# A nanobody against a bacterial DUF433 protein

The starting design was a 124-residue nanobody that met its target, a bacterial DUF433 domain-containing protein, mainly through CDR1 and CDR3. All structures and binding outcomes here are computational predictions, and none comes from an assay.

Target sequence, possibly one domain of the protein: MKYVHPRYPRITIDPDVCTGKPCIRGIRFPVTSLLAYLSSGMTYEALLTEFPFLEREDILEALSFSSEMLHENFFRFKKQLNNEVFA

Starting nanobody: QVQLVESGGSLVQPGGSLRLSCAASGRTFGLYSMGWFRQAPGKEREFVAAISADGSSTNYADSAKGRFTLSRDNTKNTVYLQMNSLKPDDTAVYYCAAAPFDADPEDERNYLYWGQGTQVTVSS

The predicted pose of the binder on its target:
């Protein structure tokens, strides 16, 4: 089942694409790959040159999506930790 | 972007050894995980081995474990597949391929660039 987050239309989650990792516009390019390249020090311009199927808006939206997912996962992790303490 | 050229394929006897090389052109070789796939006549292409961009992690198909060793030299833009204890079932065209960071190394659909292949034949 394919999923597109309502606020992040460029981010697709499809079990048939990269085992359901969030990807850019249905392309086999995970958001995590994009983050790994940025964290290695690549500029947006270098990234867009190396991967011409990417657009600048893809990078910005992937960063926003990643921020949202970190926020959600923090609350899930906090809830899981509290359940383990009181169980 | 990278261009990939395999070499080293030849005819060898069962039990023999062979080293395949994959030379990459372009300045961005270090940005890619590298994989080897093979395709025997009448069969689907199958995963053989993969190595992460920095060389810290390797993955092998069950058919390759213990017999094949994958390594990379980022200063020479080259990947090497050392194949020992070769069997007739290893006869195939071997392809080198490049994938972005953090892609599942066993899924050929994740590989962006492919070489043209080198023939390995294991026969007495």
């Amino acid at each position: 089942m394919k999923y597109v987050h309502p606020r992040y239309p460029r981010i697709t989650i499809d079990p048939d694409v990269c085992t359901g990792k969030p990807c850019i516009r249905g392309i086999r390019f995970p958001v995590t790959s994009l983050l790994a390249y940025l964290s290695s020090g690549m500029t947006y311009e270098a990234l867009l040159t190396e991967f011409p199927f990417l657009e600048r808006e893809d990078i910005l939206e992937a960063l926003s999506f990643s921020s949202e997912m970190l926020h959600e996962n923090f609350f899930r992790f906090k809830k899981q930790l509290n359940n383990e303490v009181f169980a | 972007q990278v261009q990939l050229v395999e070499s080293g394929g030849s005819l060898v006897q069962p039990g023999g050894s062979l080293r395949l090389s994959c030379a990459a052109s372009g300045r961005t070789f270090g940005l890619y995980s590298m994989g080897w796939f093979r395709q025997a006549p009448g069969k689907e292409r199958e995963f053989v081995a993969a190595i992460s961009a920095d060389g810290s992690s390797t993955n092998y198909a069950d058919s390759a474990k213990g017999r094949f060793t994958l390594s990379r030299d980022n200063t020479k833009n080259t990947v090497y597949l050392q194949m020992n204890s070769l069997k007739p079932d290893d006869t195939a065209v071997y392809y080198c391929a490049a994938a972005p960071f953090d892609a599942d190394p066993e899924d050929e659909r994740n590989y962006l660039y492919w070489g043209q292949g080198t023939q390995v034949t294991v026969s007495s």

Residues are numbered sequentially along each chain, without an antibody numbering scheme. In CDR1, binder T28 and Y32 hydrogen-bonded to target E50, as did the backbone of framework residue Q1. Binder Y32 also rested on target F51, while L31 lay against target Y37, M42 and E50.

In CDR3, binder P100 and F101 covered the patch around target Y37, and L112 touched target F51. Binder D102 formed a salt bridge with target K21 and a hydrogen bond to T32. Binder D107, R109 and N110 gathered around target R28.

Each trial edited the nanobody and was compared with the parent sequence, meaning the best design up to that point.

## CDR1 and CDR3 at the target helices

The F101I variant's predicted grip on the target was tighter than before. Like phenylalanine, isoleucine at this CDR3 position made backbone hydrogen bonds to target S33 and Y37 and packed against A36 and Y37. The unchanged contacts did not explain the gain, though a smaller hydrophobic side chain may have fitted the helix surface more easily. F101I entered the parent sequence.

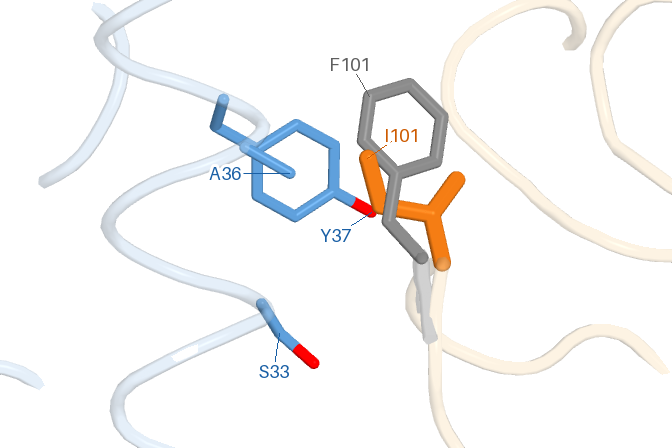
F101I beside target S33, A36 and Y37, with the old side chain in gray, the new one in orange and target residues in blue. These views use one predicted model apiece and draw its polar contacts as dashes; the description keeps to bonds found in a majority of the models.

Next came Y32F in CDR1, which was predicted to worsen binding. The ring still lay against target E50 and F51, but without its hydroxyl it could not hydrogen-bond to E50. That missing bond probably accounted for the decline, and tyrosine stayed.

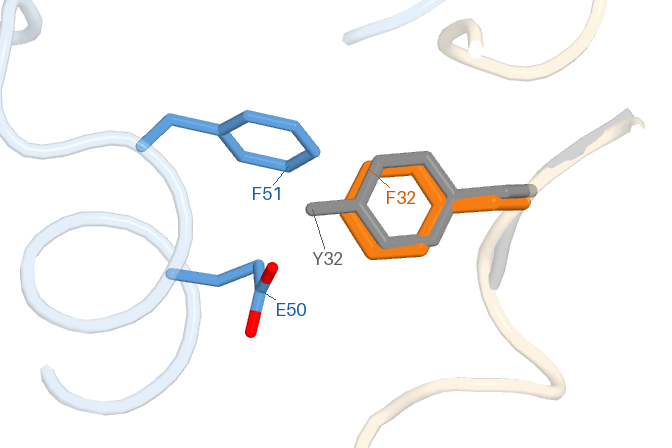
Y32F with target E50 and F51.

There was reason to expect that L31K/D102G made binding weaker. In CDR1, lysine kept the backbone hydrogen bond to target Y37 and the contact with M42, but gave up leucine's packing on Y37 and E50. In CDR3, glycine preserved the backbone bond to target K21, by then the only steady contact at position 102. Binder Q1 also lost a contact with target P52. Poorer packing or a floppier CDR3 could have been responsible, and neither edit was kept.

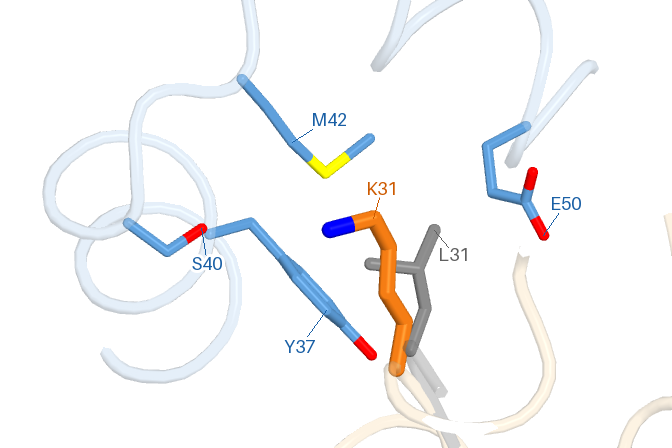
L31K among target Y37, S40, M42 and E50.

## CDR3 near target R28 and K21

The P105L/L112H variant was modelled as holding the target more tightly. Neither proline nor leucine at 105 made a lasting target contact. At 112, leucine had packed on target F51 and F53, whereas histidine kept F53 and hydrogen-bonded to the backbone of target R28. A ring able to both pack and hydrogen-bond plausibly suited this spot, but replacing proline could also have altered the loop, so neither edit could take the credit alone. Both were carried forward.

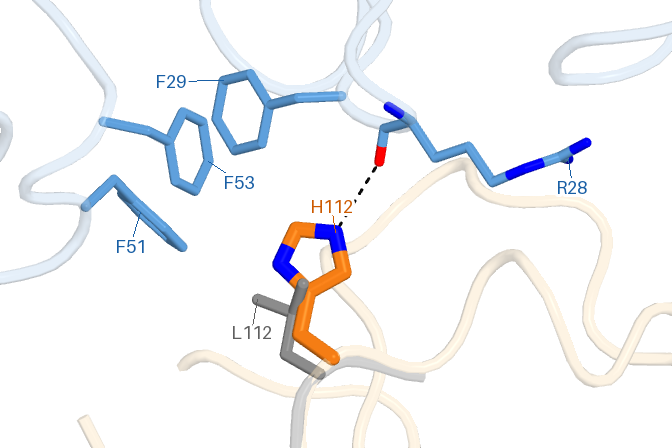
L112H with target R28, F29, F51 and F53.

The following trial, D102E, was predicted to improve binding. The backbone hydrogen bond to target K21 remained, and glutamate added packing against target T32 and S33. Its extra methylene seemed to give it the reach to lie along the helix while keeping the same charge. D102E joined the parent sequence.

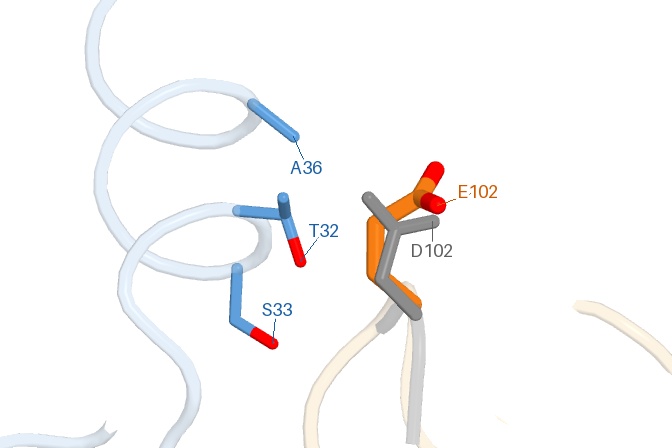
D102E near target T32, S33 and A36.

## The aromatic patch and the R28 flank

Y32L/I101M was expected to make binding much weaker. Leucine at 32 lost the contacts with target E50 and F51 and only grazed Y37. Methionine at 101 left target S33, A36 and Y37 for P30.

The change spread across the interface. Binder L31 gained target S40 but lost E50, and P100 picked up target S33 and F51. The backbone bonds from binder Q1 to target E50 and from binder E102 to target K21 disappeared. This suggested a shifted binding pose, which this trial alone could not assign to either edit. The pair was dropped.

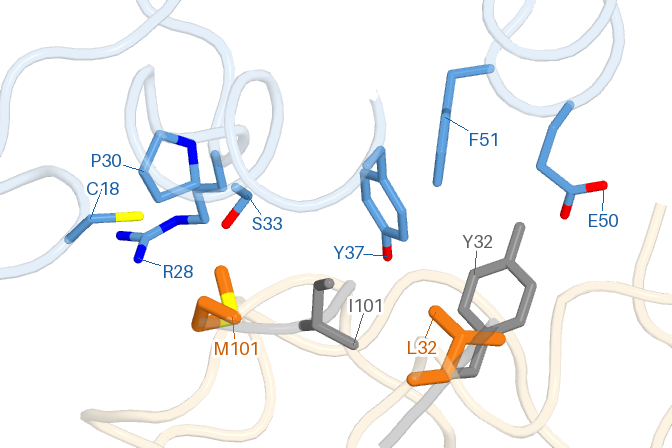
Y32L and I101M with target C18, R28, P30, S33, Y37, E50 and F51.

The Y32R variant's computed grip was far looser than the parent's. Arginine still touched target E50 and F51 and replaced the hydrogen bond to E50 with a salt bridge. However, binder Q1 lost its bond to E50, and L31 no longer packed on target Y37. A complementary charge apparently could not substitute for a flat, rigid ring, so the edit was set aside.

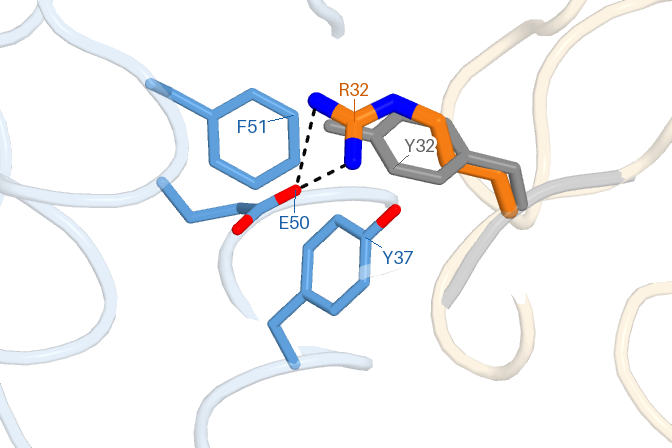
Y32R with target Y37, E50 and F51.

The CDR3 pair R109Y/Y113V was predicted to worsen binding. Tyrosine at 109 kept the packing on target R28 and removed a close approach between positive charges. Valine at 113 lost the former tyrosine's faint contact with target E50, and the bond from binder Q1 to E50 also went. Any relief of repulsion did not yield a net gain, and the individual effects could not be separated. Neither edit was adopted.

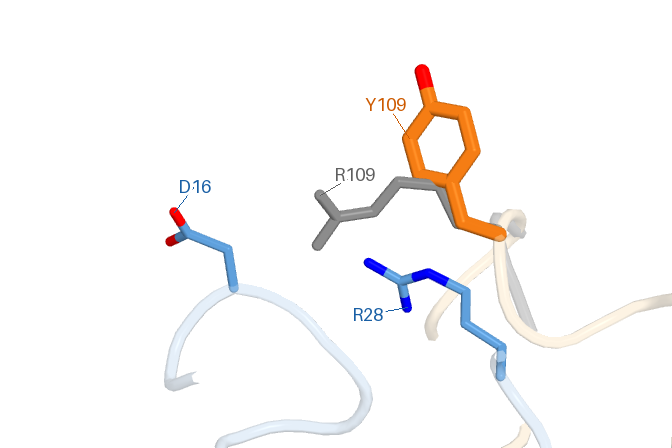
R109Y near target D16 and R28.

There was reason to expect that I101F made binding far weaker. Isoleucine had been seated against target S33, A36 and Y37, but with phenylalanine restored, no reliable bound arrangement emerged. The starting design had accommodated this same residue, so the intervening CDR3 edits may have left less room for its ring. Isoleucine stayed.

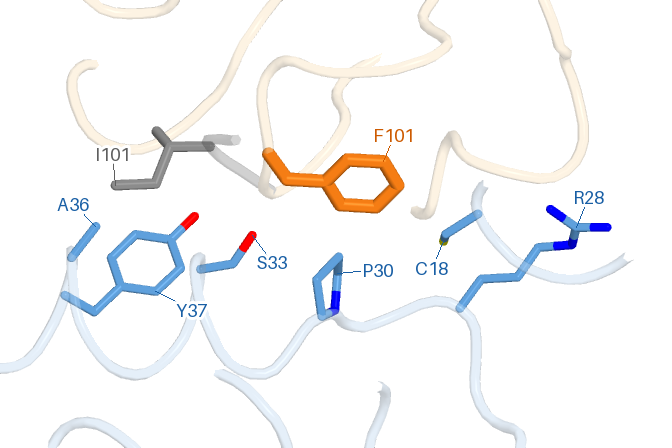
I101F with target C18, R28, P30, S33, A36 and Y37.

The D107E variant's predicted hold was about the same as before. Aspartate at this CDR3 position had formed a salt bridge with target R28, while the longer glutamate only brushed it. A negative charge nearby may have been enough without a close ion pair. The parent sequence kept aspartate.

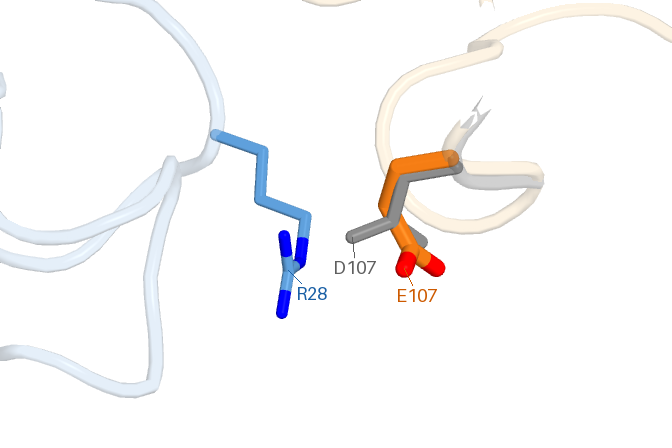
D107E beside target R28.

Y32W was predicted to worsen binding. Tryptophan reproduced both the hydrogen bond to target E50 and the packing on E50 and F51. Elsewhere, binder Q1 lost its bond to E50 and P100 lost contact with target Y37. The larger ring probably nudged its neighbours out of place, and it was not kept.

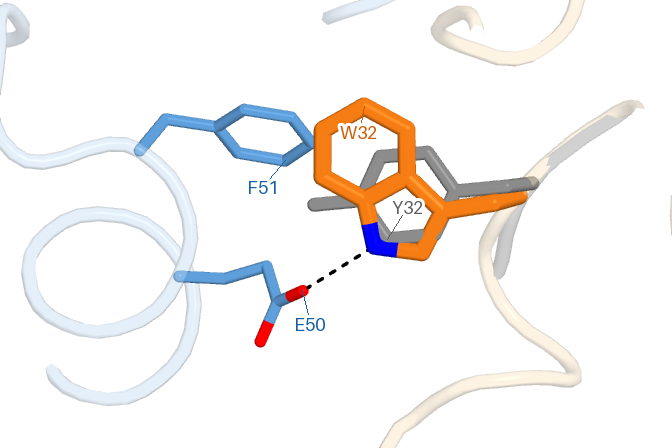
Y32W against target E50 and F51.

With L31F, binding was expected to be weaker. Phenylalanine retained the backbone bond to target Y37 and the contacts with M42 and E50, but no longer packed on Y37. Lysine had lost that packing too, suggesting that leucine's compact, branched shape fitted here better than hydrophobic bulk alone. Leucine remained.

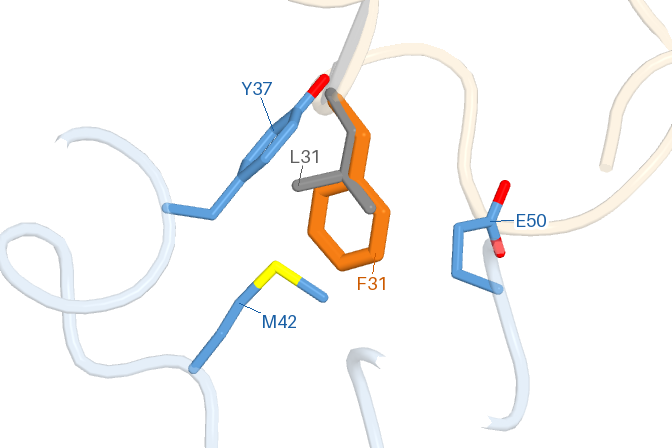
L31F among target Y37, M42 and E50.

The Y32M variant's modelled grip was much looser. Methionine offered neither tyrosine's ring for target F51 nor its hydroxyl for E50, and the complex could not be placed with confidence. Every nonaromatic replacement at 32 had accompanied a large decline, while the aromatic ones cost less, which pointed to the ring as the main requirement. The edit was discarded.

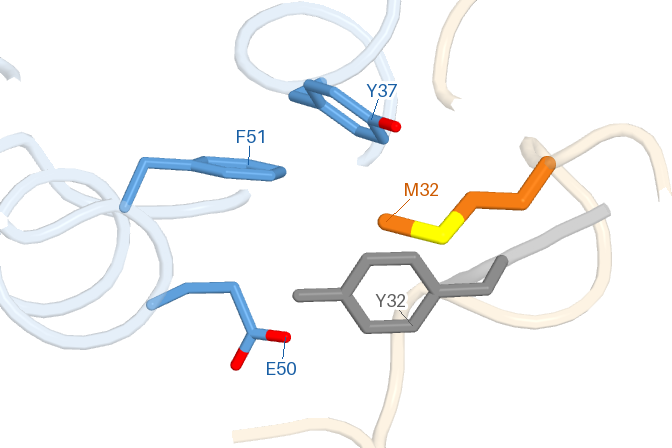
Y32M with target Y37, E50 and F51.

R109S was predicted to worsen binding. Serine still contacted target R28 and removed the like-charge pairing, so the contacts did not explain the result. Arginine may have offered more packing surface or supported the acidic CDR3 loop. As with R109Y/Y113V, removing an apparent repulsion brought no improvement, and R109 stayed.

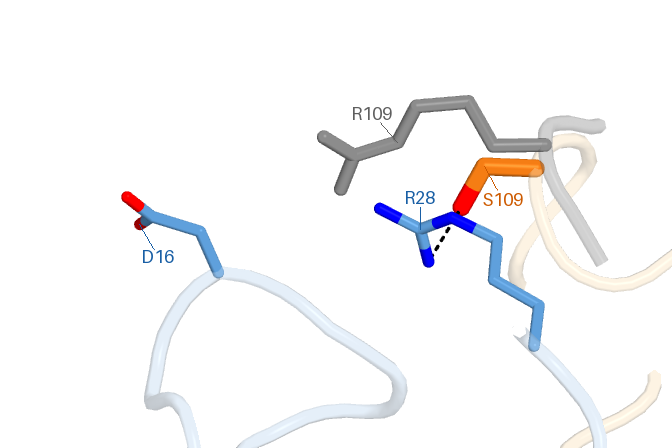
R109S near target D16 and R28.

## The aspartates of CDR3

There was reason to expect that D107N made binding much weaker. Asparagine lost the salt bridge to target R28 and made only marginal contact with it. Glutamate had been similarly distant without a penalty, so the negative charge appeared to matter more than the bridge itself. D107 was retained.

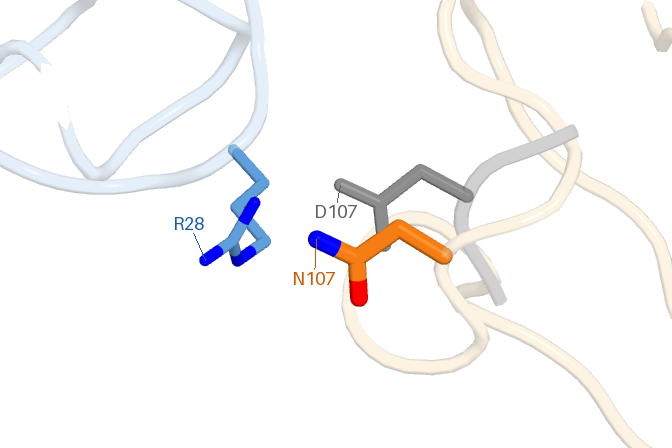
D107N beside target R28.

The D104L variant's predicted grip was far looser than before. Aspartate had only skimmed target T19, and leucine made no persistent contact. So small a change in contacts could not explain so large a decline. The aspartate may have shaped the loop or contributed charge at a distance, and it stayed in the parent sequence.

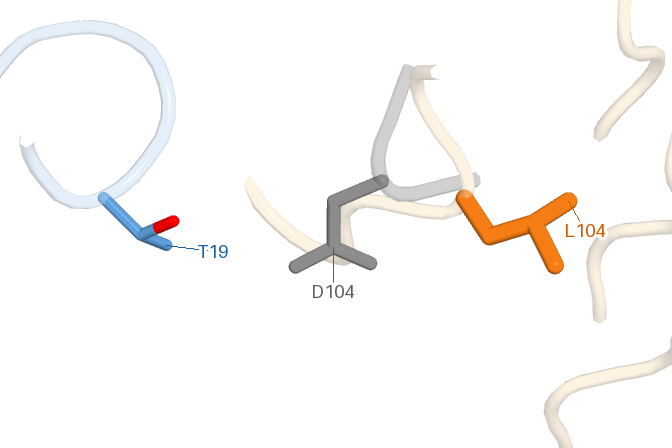
D104L near target T19.

## Around target Y37

I101M on its own was predicted to leave binding about the same. Methionine kept the backbone bonds to target S33 and Y37 and the packing on A36 and Y37, although binder E102 lost its backbone bond to target K21. A flexible aliphatic side chain therefore seemed acceptable here. This also implicated Y32L, alone or in combination, in the large predicted loss with Y32L/I101M. The parent sequence kept isoleucine.

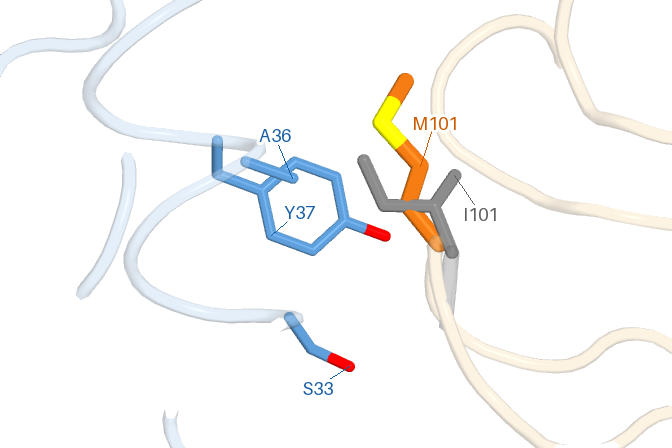
I101M with target S33, A36 and Y37.

L31P was expected to make binding far weaker. Leucine had supplied a backbone hydrogen bond to target Y37 and packing on Y37, M42 and E50, whereas the proline variant gave no dependable pose. Proline lacks a backbone NH and restricts the chain's shape, either of which could have disrupted CDR1. It was not adopted.

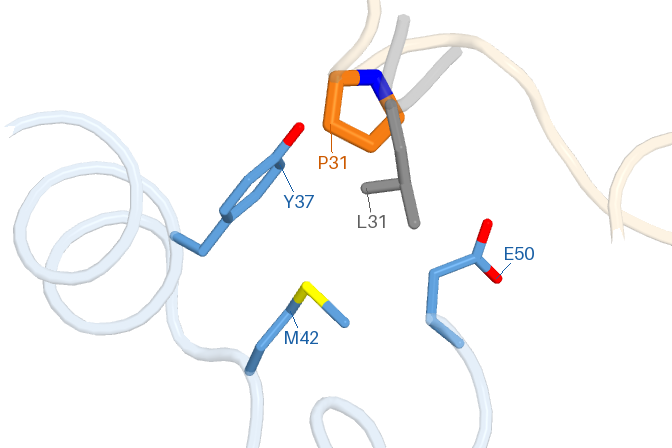
L31P with target Y37, M42 and E50.

## The interface as a whole

The best design carried F101I/D102E/P105L/L112H. It was predicted to bind far better than the starting design, with moderate confidence in the modelled interface.

Final nanobody: QVQLVESGGSLVQPGGSLRLSCAASGRTFGLYSMGWFRQAPGKEREFVAAISADGSSTNYADSAKGRFTLSRDNTKNTVYLQMNSLKPDDTAVYYCAAAPIEADLEDERNYHYWGQGTQVTVSS

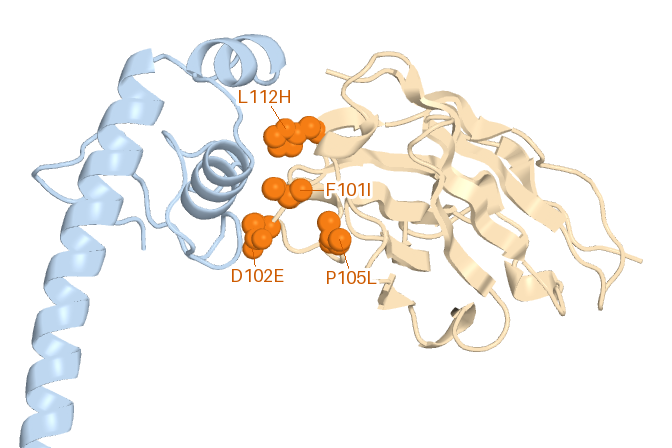
The final complex, with the target in pale blue, the binder in pale orange and side chains that differ from the start as orange spheres.

In CDR1, the predictions favored tyrosine at binder 32, with a ring for target F51 and a hydroxyl for E50, and leucine at 31 against target Y37 and M42. In CDR3, they favored an aliphatic residue at 101, isoleucine or methionine, over target A36 and Y37, and glutamate at 102 reaching target T32 and S33. Around target R28, they favored an acid at binder 107, arginine at 109 and histidine at 112, the last tested only together with L105.

The changes to avoid, on these predictions, were a nonaromatic residue at 32, proline at 31, and larger rings at 31, 32 or 101. Removing the charge at 107 or replacing D104 with leucine was also strongly disfavored, even though D104 scarcely reached the target.